The target is a lipocalin/cytosolic fatty-acid binding domain-containing protein from Patellogastropoda.

Target sequence: MAALIGKWKKETTDNLGPLMDKMGISDQAKQMISNSNPTVEISQNGDTWNFITTIGDKNRDIKFKLGEEFENNALNGETVKSVITLEGDSMVEKFDWRGKTVTITRKVVDGKLVSTMSTDGVTAVFTLVRNC

Starting antibody Fv, numbered sequentially along each chain: VH: QVQLQQSGAELARPGASVKLSCKASGYTFTGWSISWVKQRTGQGLEWIGENYPKWDSAYHNEKFRGKATLTADKSSSTAYVQLSSLTSEDSAVYFCARPSFLAALAYWGQGTLVTVSA VL: DVLMTQTPLSLPVSLGDQASISCRSSQSLLVSSGNNLLEWYLQKPGQSPKLLIYKASNRESGVPDRFSGSGSGTDFTLKISRVEAEDLGVYYCFQFLEQPFTFGGGTKLEIK

In silico complex, binder last:
């Protein structure tokens, strides 16, 4: 899991539109989400993980411990309660959003951070590269 | 504590517009959607749509297309519904509501009465 | 759109009676997580609606245990085991499976 640590920048997305449809995201919000260029800094201090997401001059700082519930946001910005665990070589986040289970996986593959988001049988893939 | 405080009653003429407000407090405004619900006197509830403050966007129920416009102002933590081209059909109480972690409409404002009189 | 049909439209009762209200949806509200995206609300005269039941069967905090929700898929029931005066008002079911979200037509619980 040390491979996740570092600074990452969005490169590509795949199947994001269908996922956003499944999550009831408005057409305007879809455009804003699709056009965003987030960076993510992942770090660990002891048993506490830190994800800092930055879009322009705004950032979001999330701290969590594996297996312990913490607050996060769904794609439409709504607050959710998440748990993150390790499953094999993947970091797996799960939360309930409007009664649906949303699953996010994060894994380093060939030096890139590959993140998936899935609900109701639809999966989107986000690929991020190192941001030095 | 979560609180949704709505603006006062409106008296309007046919053809005018009104803008109703829903001031949110007790939580991070951009972390939750705001729904709007219409109720004509002695009638049922109709969902107008929901606003997503994080994205400055909204979903509008097609029944209210051209009638209701949902907006928000993040700096004042206030959601709005603007009603245009008013008719007697628009005379109603309008509620705002916010979800919880578990439910879609967990917290409700007190409602705003709109009266459209010829 | 998902159509929500509530019956009865009016339900006259005596205090202490059991009451049963039906809600039917035009589509299944059951999602793959196992939840039904159905809620029940009570609106007392002159008040805002108040959440009673979420996910078809879970009582909201502060709701008395004489209220129970049941059903799955397209057929849902709200029961009140012993009606009290504060239970009078209009009951609505509500779906949030897909937008536009929709309410049932309402059931007025009133004294005979």
């Amino acid at each position: 899991m040390a491979a996740l640590i570092g600074k990452w920048k969005k490169e590509t997305t795949d199947n994001l539109g269908p996922l956003m449809d499944k999550m009831g995201i408005s057409d305007q919000a879809k455009q804003m989400i699709s056009n965003s260029n987030p960076t993510v800094e992942i770090s660990q201090n002891g048993d506490t993980w830190n994800f800092i997401t930055t879009i322009g001059d705004k950032n979001r700082d999330i701290k969590f411990k594996l297996g312990e519930e913490f607050e996060n946001n769904a794609l439409n910005g709504e607050t959710v309660k998440s748990v993150i665990t390790l499953e094999g070589d993947s970091m797996v986040e799960k939360f309930d959003w409007r009664g649906k289970t949303v699953t996010i996986t994060r894994k380093v593959v060939d030096g890139k951070l590959v993140s998936t988001m899935s609900t109701d049988g639809v999966t989107a893939v986000f690929t991020l590269v190192r941001n030095c | 504590q979560v609180q949704l405080q709505q603006s006062g009653a409106e008296l309007a003429r046919p053809g005018a517009s009104v803008k109703l407000s829903c001031k949110a407090s007790g939580y991070t405004f951009t972390g939750w959607s705001i729904s709007w619900v219409k109720q004509r006197t002695g009638q049922g509830l109709e969902w107008i749509g929901e606003n997503y403050p994080k994205w400055d966007s909204a979903y509008h129920n097609e029944k209210f297309r051209g009638k209701a416009t949902l907006t928000a102002d993040k700096s004042s933590s206030t959601a709005y519904v603007q009603l245009s081209s008013l008719t007697s059909e628009d005379s109603a109480v309008y509620f705002c509501a916010r979800p919880s972690f578990l439910a879609a409409l967990a917290y409700w404002g007190q409602g705003t009465l709109v009266t459209v009189s010829a | 759109d998902v159509l929500m049909t509530q019956t009865p439209l009016s339900l006259p009762v005596s205090l202490g009676d059991q009451a049963s209200i039906s809600c039917r949806s035009s589509q299944s509200l059951l999602v793959s997580s196992g939840n039904n995206l159905l809620e029940w609300y009570l609106q007392k005269p002159g008040q805002s609606p108040k959440l009673l039941i979420y996910k078809a069967s879970n009582r909201e905090s502060g709701v008395p245990d004489r209220f129970s929700g049941s059903g799955s898929g397209t057929d849902f029931t709200l029961k009140i085991s012993r009606v009290e005066a504060e239970d009078l008002g209009v009951y609505y079911c509500f779906q949030f499976l897909e937008q536009p979200f929709t309410f049932g037509g309402g059931t007025k619980l009133e004294i005979k």

Nothing here was made or measured; all structures and binding effects are predictions.

## Variant 1: three heavy-chain mutations

Heavy-chain T30N/S33H/W55T is predicted to weaken binding greatly, and no reliable complex emerges. In the starting design, heavy-chain Thr30 only grazes target Gly77, but Ser33 hydrogen-bonds to target Glu78 and Arg98. Heavy-chain Trp55 lies against target Met32, Ile33 and Asn76 and bonds to the Leu75 backbone. The three effects cannot be separated, and the starting design remains the reference.

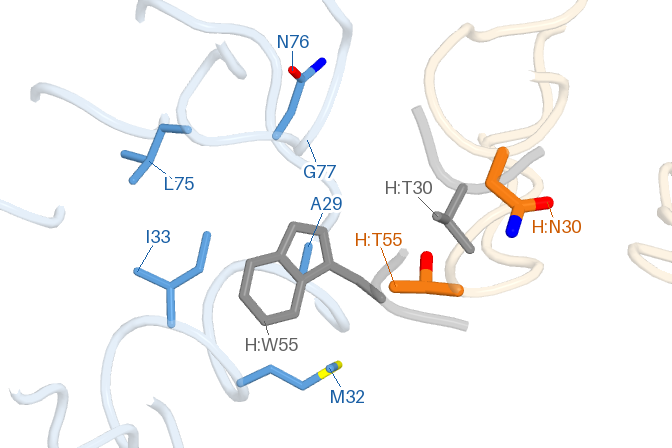
Heavy-chain W55T and T30N near target Met32, Ile33, Asn76 and Gly77, with old side chains gray, new ones orange and target residues blue. Each close-up shows one of several predicted models, with close polar atoms joined by dashes; the description keeps to bonds found in a majority of the models.

## Variant 2: heavy-chain position 52

With heavy-chain Y52Q, predicted affinity increases. Tyrosine rests against target Asn76, whereas glutamine hydrogen-bonds to the target's Gly24 and Ser26 backbone and Ser26 side chain. A slimmer residue may fit better beside this loop, even though light-chain Lys55 loses its salt bridge to target Asp96. This variant becomes the reference.

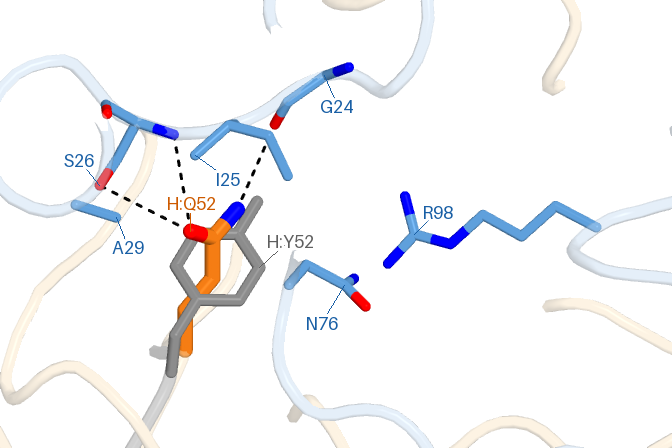
Heavy-chain Y52Q with target Gly24, Ser26 and Asn76.

## Variant 3: heavy-chain position 99

Heavy-chain P99N leaves predicted affinity essentially unchanged. Asparagine forms a hydrogen bond to target Glu78, which proline only brushes. The bond may merely repay the cost of displacing water from the polar groups. Proline stays.

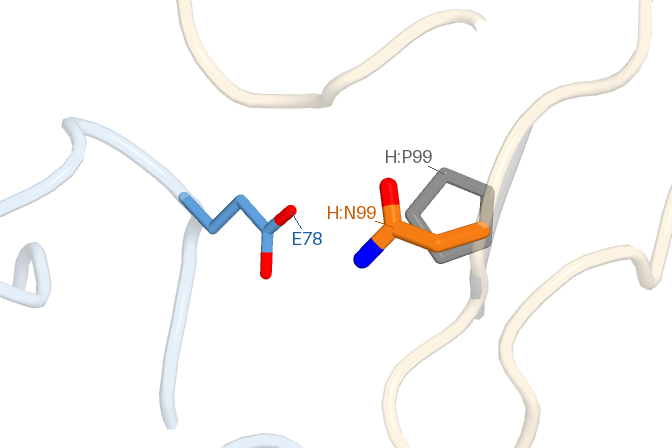
Heavy-chain P99N beside target Glu78.

## Variant 4: heavy-chain position 50

Predicted affinity falls sharply with heavy-chain E50L, and the placement of the antibody becomes uncertain. Glutamate forms a salt bridge with target Arg98, despite lying near the like-charged target Glu78. Leucine is probably a poor neighbor for these charged groups, and it is not kept.

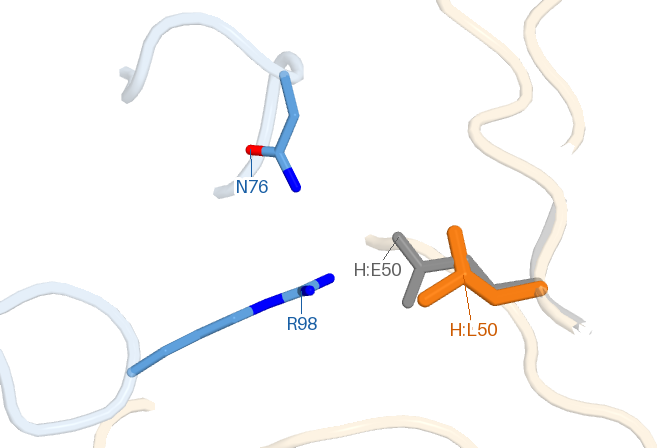
Heavy-chain E50L laid onto the reference pose, with target Asn76 and Arg98.

## Variant 5: heavy-chain position 32

Heavy-chain W32Y is computed to be strongly unfavorable. Both rings sit against target Thr79, so the contacts do not explain the loss. Tryptophan is retained.

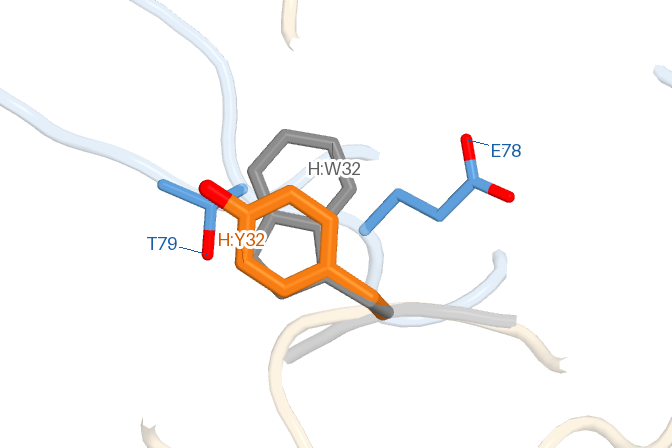
Heavy-chain W32Y with target Glu78 and Thr79.

## Variant 6: light-chain position 33

Light-chain S33E is expected to reduce affinity markedly. Serine hydrogen-bonds to the target's Gly99 backbone and touches Lys100, while glutamate finds no lasting partner. Light-chain Asn35 also loses its bond to target Gly99. The added negative charge may unsettle this loop, which lies near target Asp120. The reference stands.

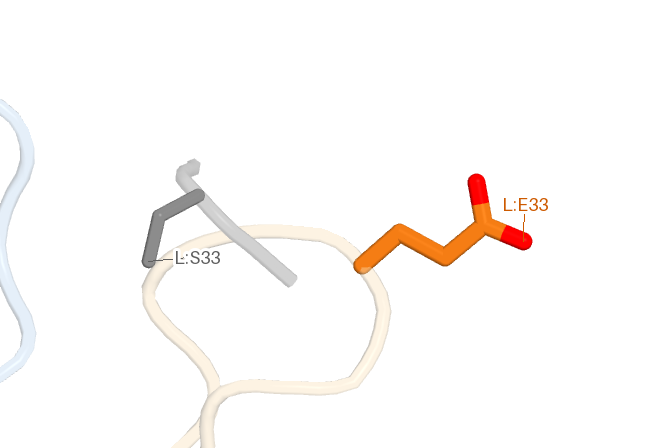
Light-chain S33E, with the old binder laid onto the new pose and no target residue close enough to draw.

## Variant 7: light-chain position 101

Light-chain F101L brings a large decrease in predicted affinity and yields no dependable binding arrangement. The phenylalanine makes only marginal contact with target Arg98 in the reference, too little to explain the result. It may instead support the junction of the two antibody chains, and it is kept.

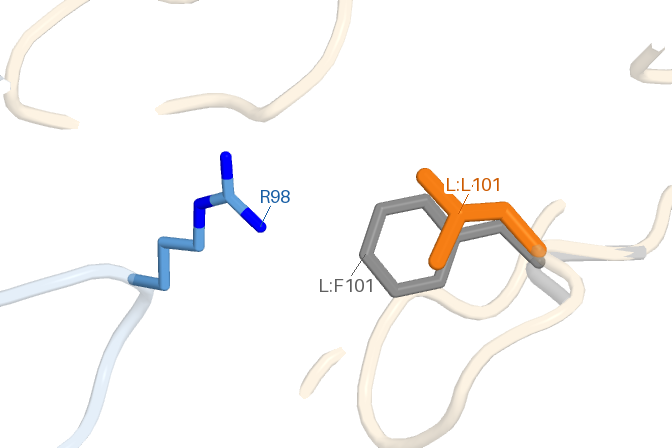
Light-chain F101L laid onto the reference pose, beside target Arg98.

## Variant 8: heavy-chain position 55

Heavy-chain W55N is predicted to weaken binding severely, leaving the complex poorly defined. Tryptophan covers the target's helical residues Ala29, Met32 and Ile33, along with Asn76, and bonds to the Leu75 backbone. Asparagine can donate a hydrogen bond but probably cannot replace that broad nonpolar surface. The mutation is discarded.

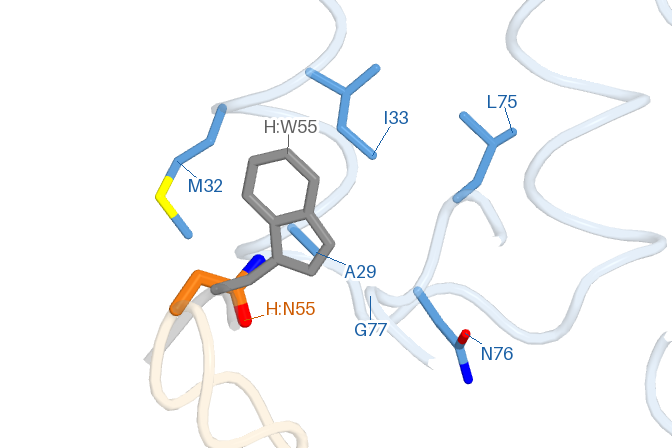
Heavy-chain W55N laid onto the reference pose, with target Ala29, Met32, Ile33, Leu75 and Asn76.

## Variant 9: three heavy-chain mutations

For heavy-chain Q52T/A58H/F101W, predicted affinity decreases. Heavy-chain Thr52 lacks glutamine's bonds to target Gly24 and Ser26 and only skims Asn76. Heavy-chain His58, like the alanine before it, makes little contact. Heavy-chain Trp101 keeps phenylalanine's contacts with target Thr79, Val80 and Lys81 and adds Glu71.

Elsewhere, heavy-chain Trp55 loses its bond to target Leu75, and heavy-chain Ser57 leaves target Gln28. No single mutation can be blamed, and none is carried forward.

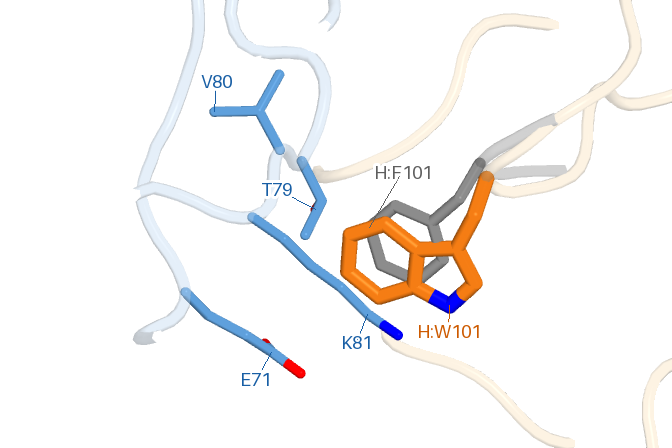
Heavy-chain F101W with target Glu71, Thr79, Val80 and Lys81.

## Variant 10: heavy-chain position 54

Heavy-chain K54Y is expected to enhance affinity. Lysine contacts only target Gly77; tyrosine also lies against target Lys58 and makes a backbone hydrogen bond with it. Heavy-chain Trp55 and Asp56 now engage target Lys58 too, by packing and a salt bridge respectively, although heavy-chain Ser33 loses its bond to target Arg98. Removing a positive charge near target Lys58 and Arg60 plausibly eases the approach. This is the new reference.

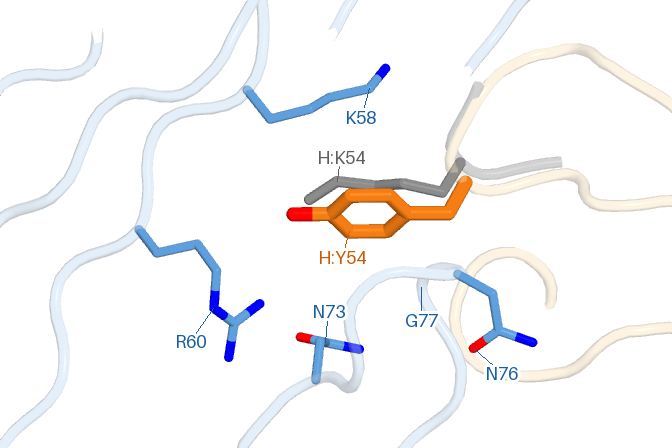
Heavy-chain K54Y with target Lys58, Arg60 and Gly77.

## Variant 11: light-chain position 37

Predicted affinity drops steeply with light-chain L37F. Phenylalanine adds target Arg98 to leucine's contacts with Gly99 and Lys100. However, light-chain Val31 separates from target Lys100, and light-chain Ser32 loses a backbone bond to target Asp120. The bulkier ring may push its own loop out of position, so leucine stays.

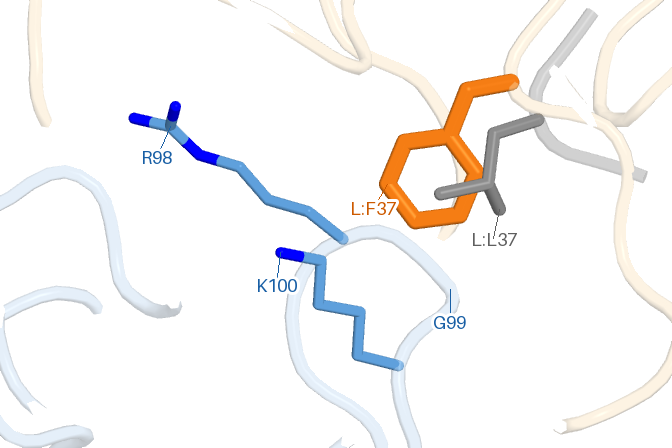
Light-chain L37F with target Arg98, Gly99 and Lys100.

## Variant 12: mutations in both chains

Heavy-chain Q52E/L102S combined with light-chain Q99K is predicted to strengthen binding. Heavy-chain Glu52 hydrogen-bonds to target Ser26, replacing glutamine's bonds to the target backbone. Light-chain Lys99 turns a faint contact with target Gly24 into a bond to its backbone, despite the like charge of target Arg98 nearby. Neither residue at heavy-chain position 102 contacts the target consistently.

Heavy-chain Ser33 regains its bond to target Arg98 and adds a backbone bond to Glu78. Heavy-chain Tyr59 settles against target Ser26, while the heavy-chain Asp56 salt bridge disappears. The gain belongs to the set as a whole, and all three mutations enter the reference.

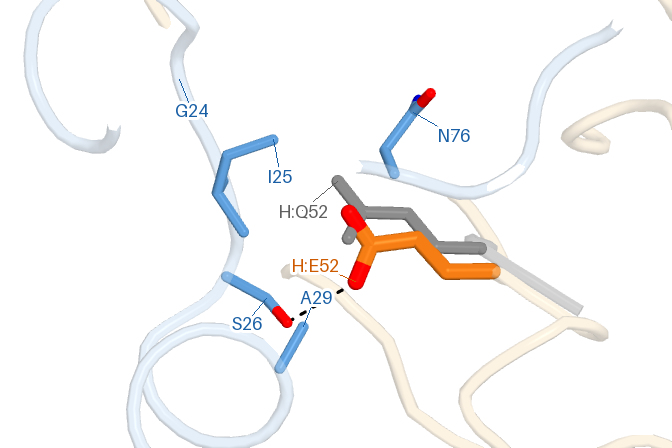
Heavy-chain Q52E with target Gly24, Ser26 and Asn76.

## Variant 13: heavy-chain position 54

Heavy-chain Y54L is computed to be roughly neutral. Leucine keeps the contact with target Gly77 but gives up those with Lys58 and Arg60. Heavy-chain Trp55 also parts from target Lys58, and heavy-chain Ser57 loses a bond to target Ser26. This tolerance suggests that the gain from K54Y owes more to removing lysine than to adding a ring. The reference keeps tyrosine.

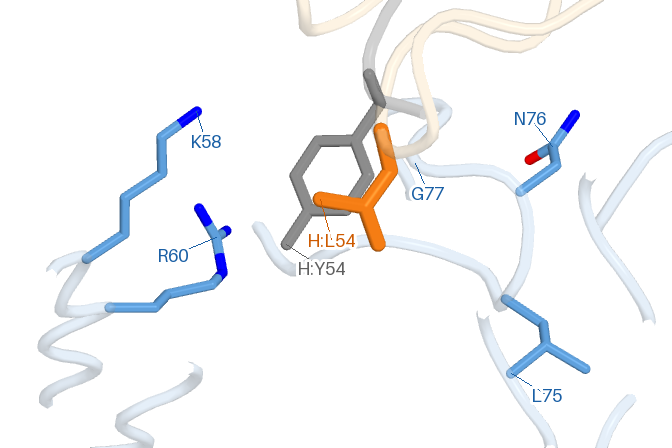
Heavy-chain Y54L with target Lys58, Arg60 and Gly77.

## Variant 14: mutations in both chains

Heavy-chain E50K/Y59T together with light-chain K99Y is expected to reduce affinity. Heavy-chain Lys50 forfeits the salt bridge to target Arg98, and heavy-chain Thr59 retains little of tyrosine's contact with target Ser26. Light-chain Tyr99 preserves the bond to target Gly24 and rests against it. Heavy-chain Glu52 switches from target Ser26 to Asn76, and light-chain Asn35 gains packing with target Gly99.

The missing salt bridge is a plausible cause, as with E50L, although this loss is milder and the mutations are not isolated. None is adopted.

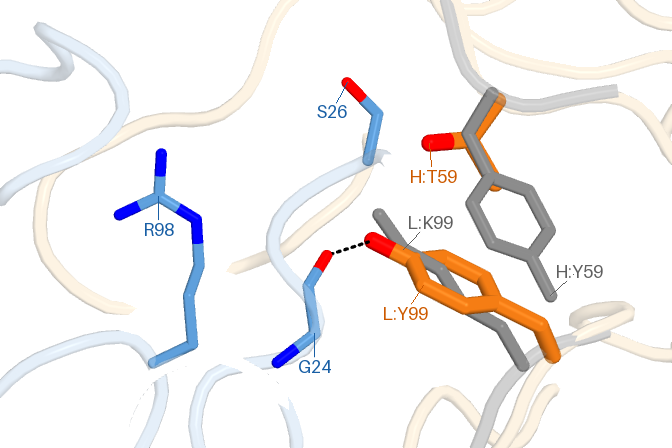
Light-chain K99Y and heavy-chain Y59T with target Gly24, Ser26 and Arg98.

## Variant 15: heavy-chain position 55

Heavy-chain W55E is computed to be highly unfavorable, with no well-defined complex. In this reference, tryptophan also reaches target Ile55 and Lys58. Glutamate could in principle pair with that lysine, but it would bring a charge to a largely hydrophobic patch. As with asparagine, losing the large ring is the likely cost. Tryptophan remains.

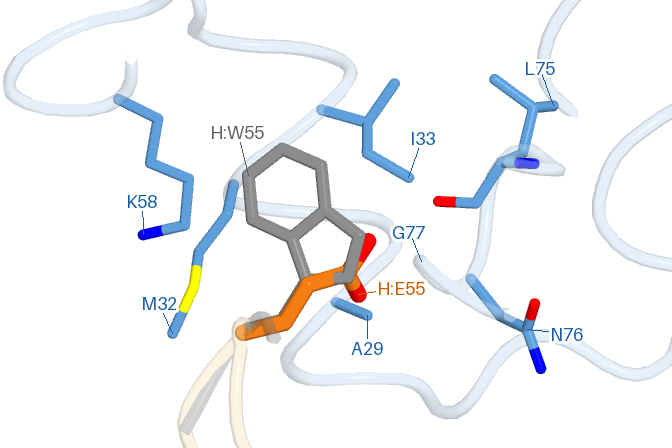
Heavy-chain W55E laid onto the reference pose, with target Ala29, Met32, Ile33 and Lys58.

## Variant 16: light-chain position 33

Predicted affinity holds about level with light-chain S33F. Phenylalanine trades serine's bond to the target Gly99 backbone for packing against target Thr101. The bond thus appears replaceable, which points to charge rather than size as the difficulty with S33E. The reference is unchanged.

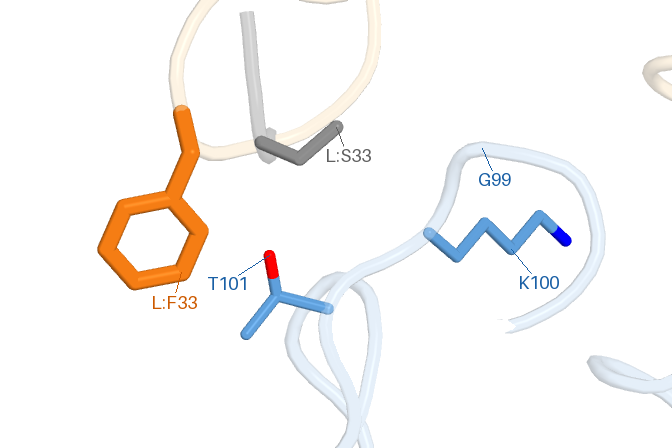
Light-chain S33F with target Gly99, Lys100 and Thr101.

## Variant 17: heavy-chain position 52

Heavy-chain E52A has little effect on predicted affinity. Alanine cannot make glutamate's bond to target Ser26 and only grazes Asn76, and heavy-chain Ser33 loses its bond to target Arg98. Neither bond seems essential, so the earlier benefit of Y52Q may come largely from removing the bulky tyrosine. Glutamate is retained.

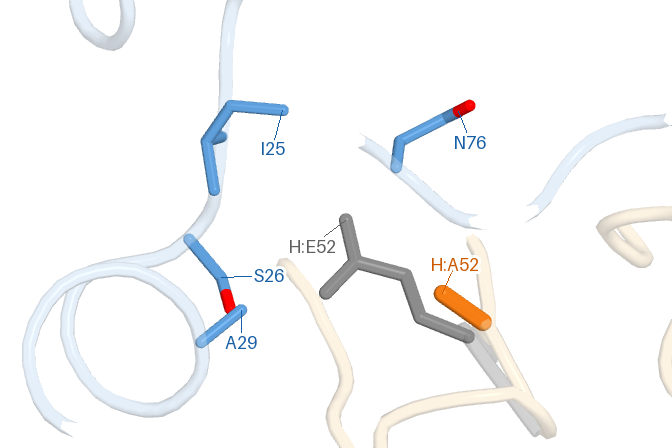
Heavy-chain E52A with target Ser26 and Asn76.

## The resulting design

The best design is variant 12, which differs from the start by heavy-chain Y52E/K54Y/L102S and light-chain Q99K. Its predicted affinity is far higher, and its interface is modelled with confidence.

Final sequence: VH: QVQLQQSGAELARPGASVKLSCKASGYTFTGWSISWVKQRTGQGLEWIGENEPYWDSAYHNEKFRGKATLTADKSSSTAYVQLSSLTSEDSAVYFCARPSFSAALAYWGQGTLVTVSA VL: DVLMTQTPLSLPVSLGDQASISCRSSQSLLVSSGNNLLEWYLQKPGQSPKLLIYKASNRESGVPDRFSGSGSGTDFTLKISRVEAEDLGVYYCFQFLEKPFTFGGGTKLEIK

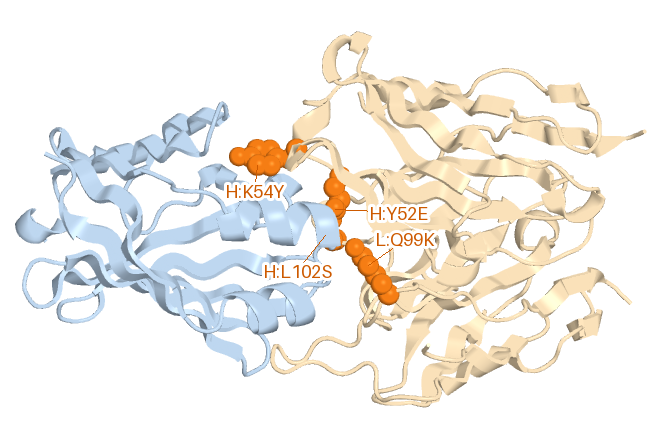
The whole final complex, with the target pale blue, the binder pale orange and side chains that differ from the start as orange spheres.

The predictions favor a large aromatic side chain over the target's Ala29, Met32 and Ile33 patch, supplied by heavy-chain Trp55, and an acidic partner for target Arg98, supplied by heavy-chain Glu50. Along the target strand containing Glu78 and Thr79, the best design keeps heavy-chain Gly31 and Ser33 for hydrogen bonding, and Trp32 and Phe101 for packing. Light-chain Leu37 and Phe101 are also best preserved beside the target's Arg98–Gly99 loop.

There is more latitude at heavy-chain position 52, where glutamine, glutamate or alanine serves, and at position 54, where uncharged tyrosine or leucine suits the target's basic Lys58 and Arg60. The predictions disfavor lysine at heavy-chain position 54, smaller polar residues in place of heavy-chain Trp55, glutamate at light-chain position 33 and a bulky ring at light-chain position 37. An extra contact alone does not reliably raise predicted affinity.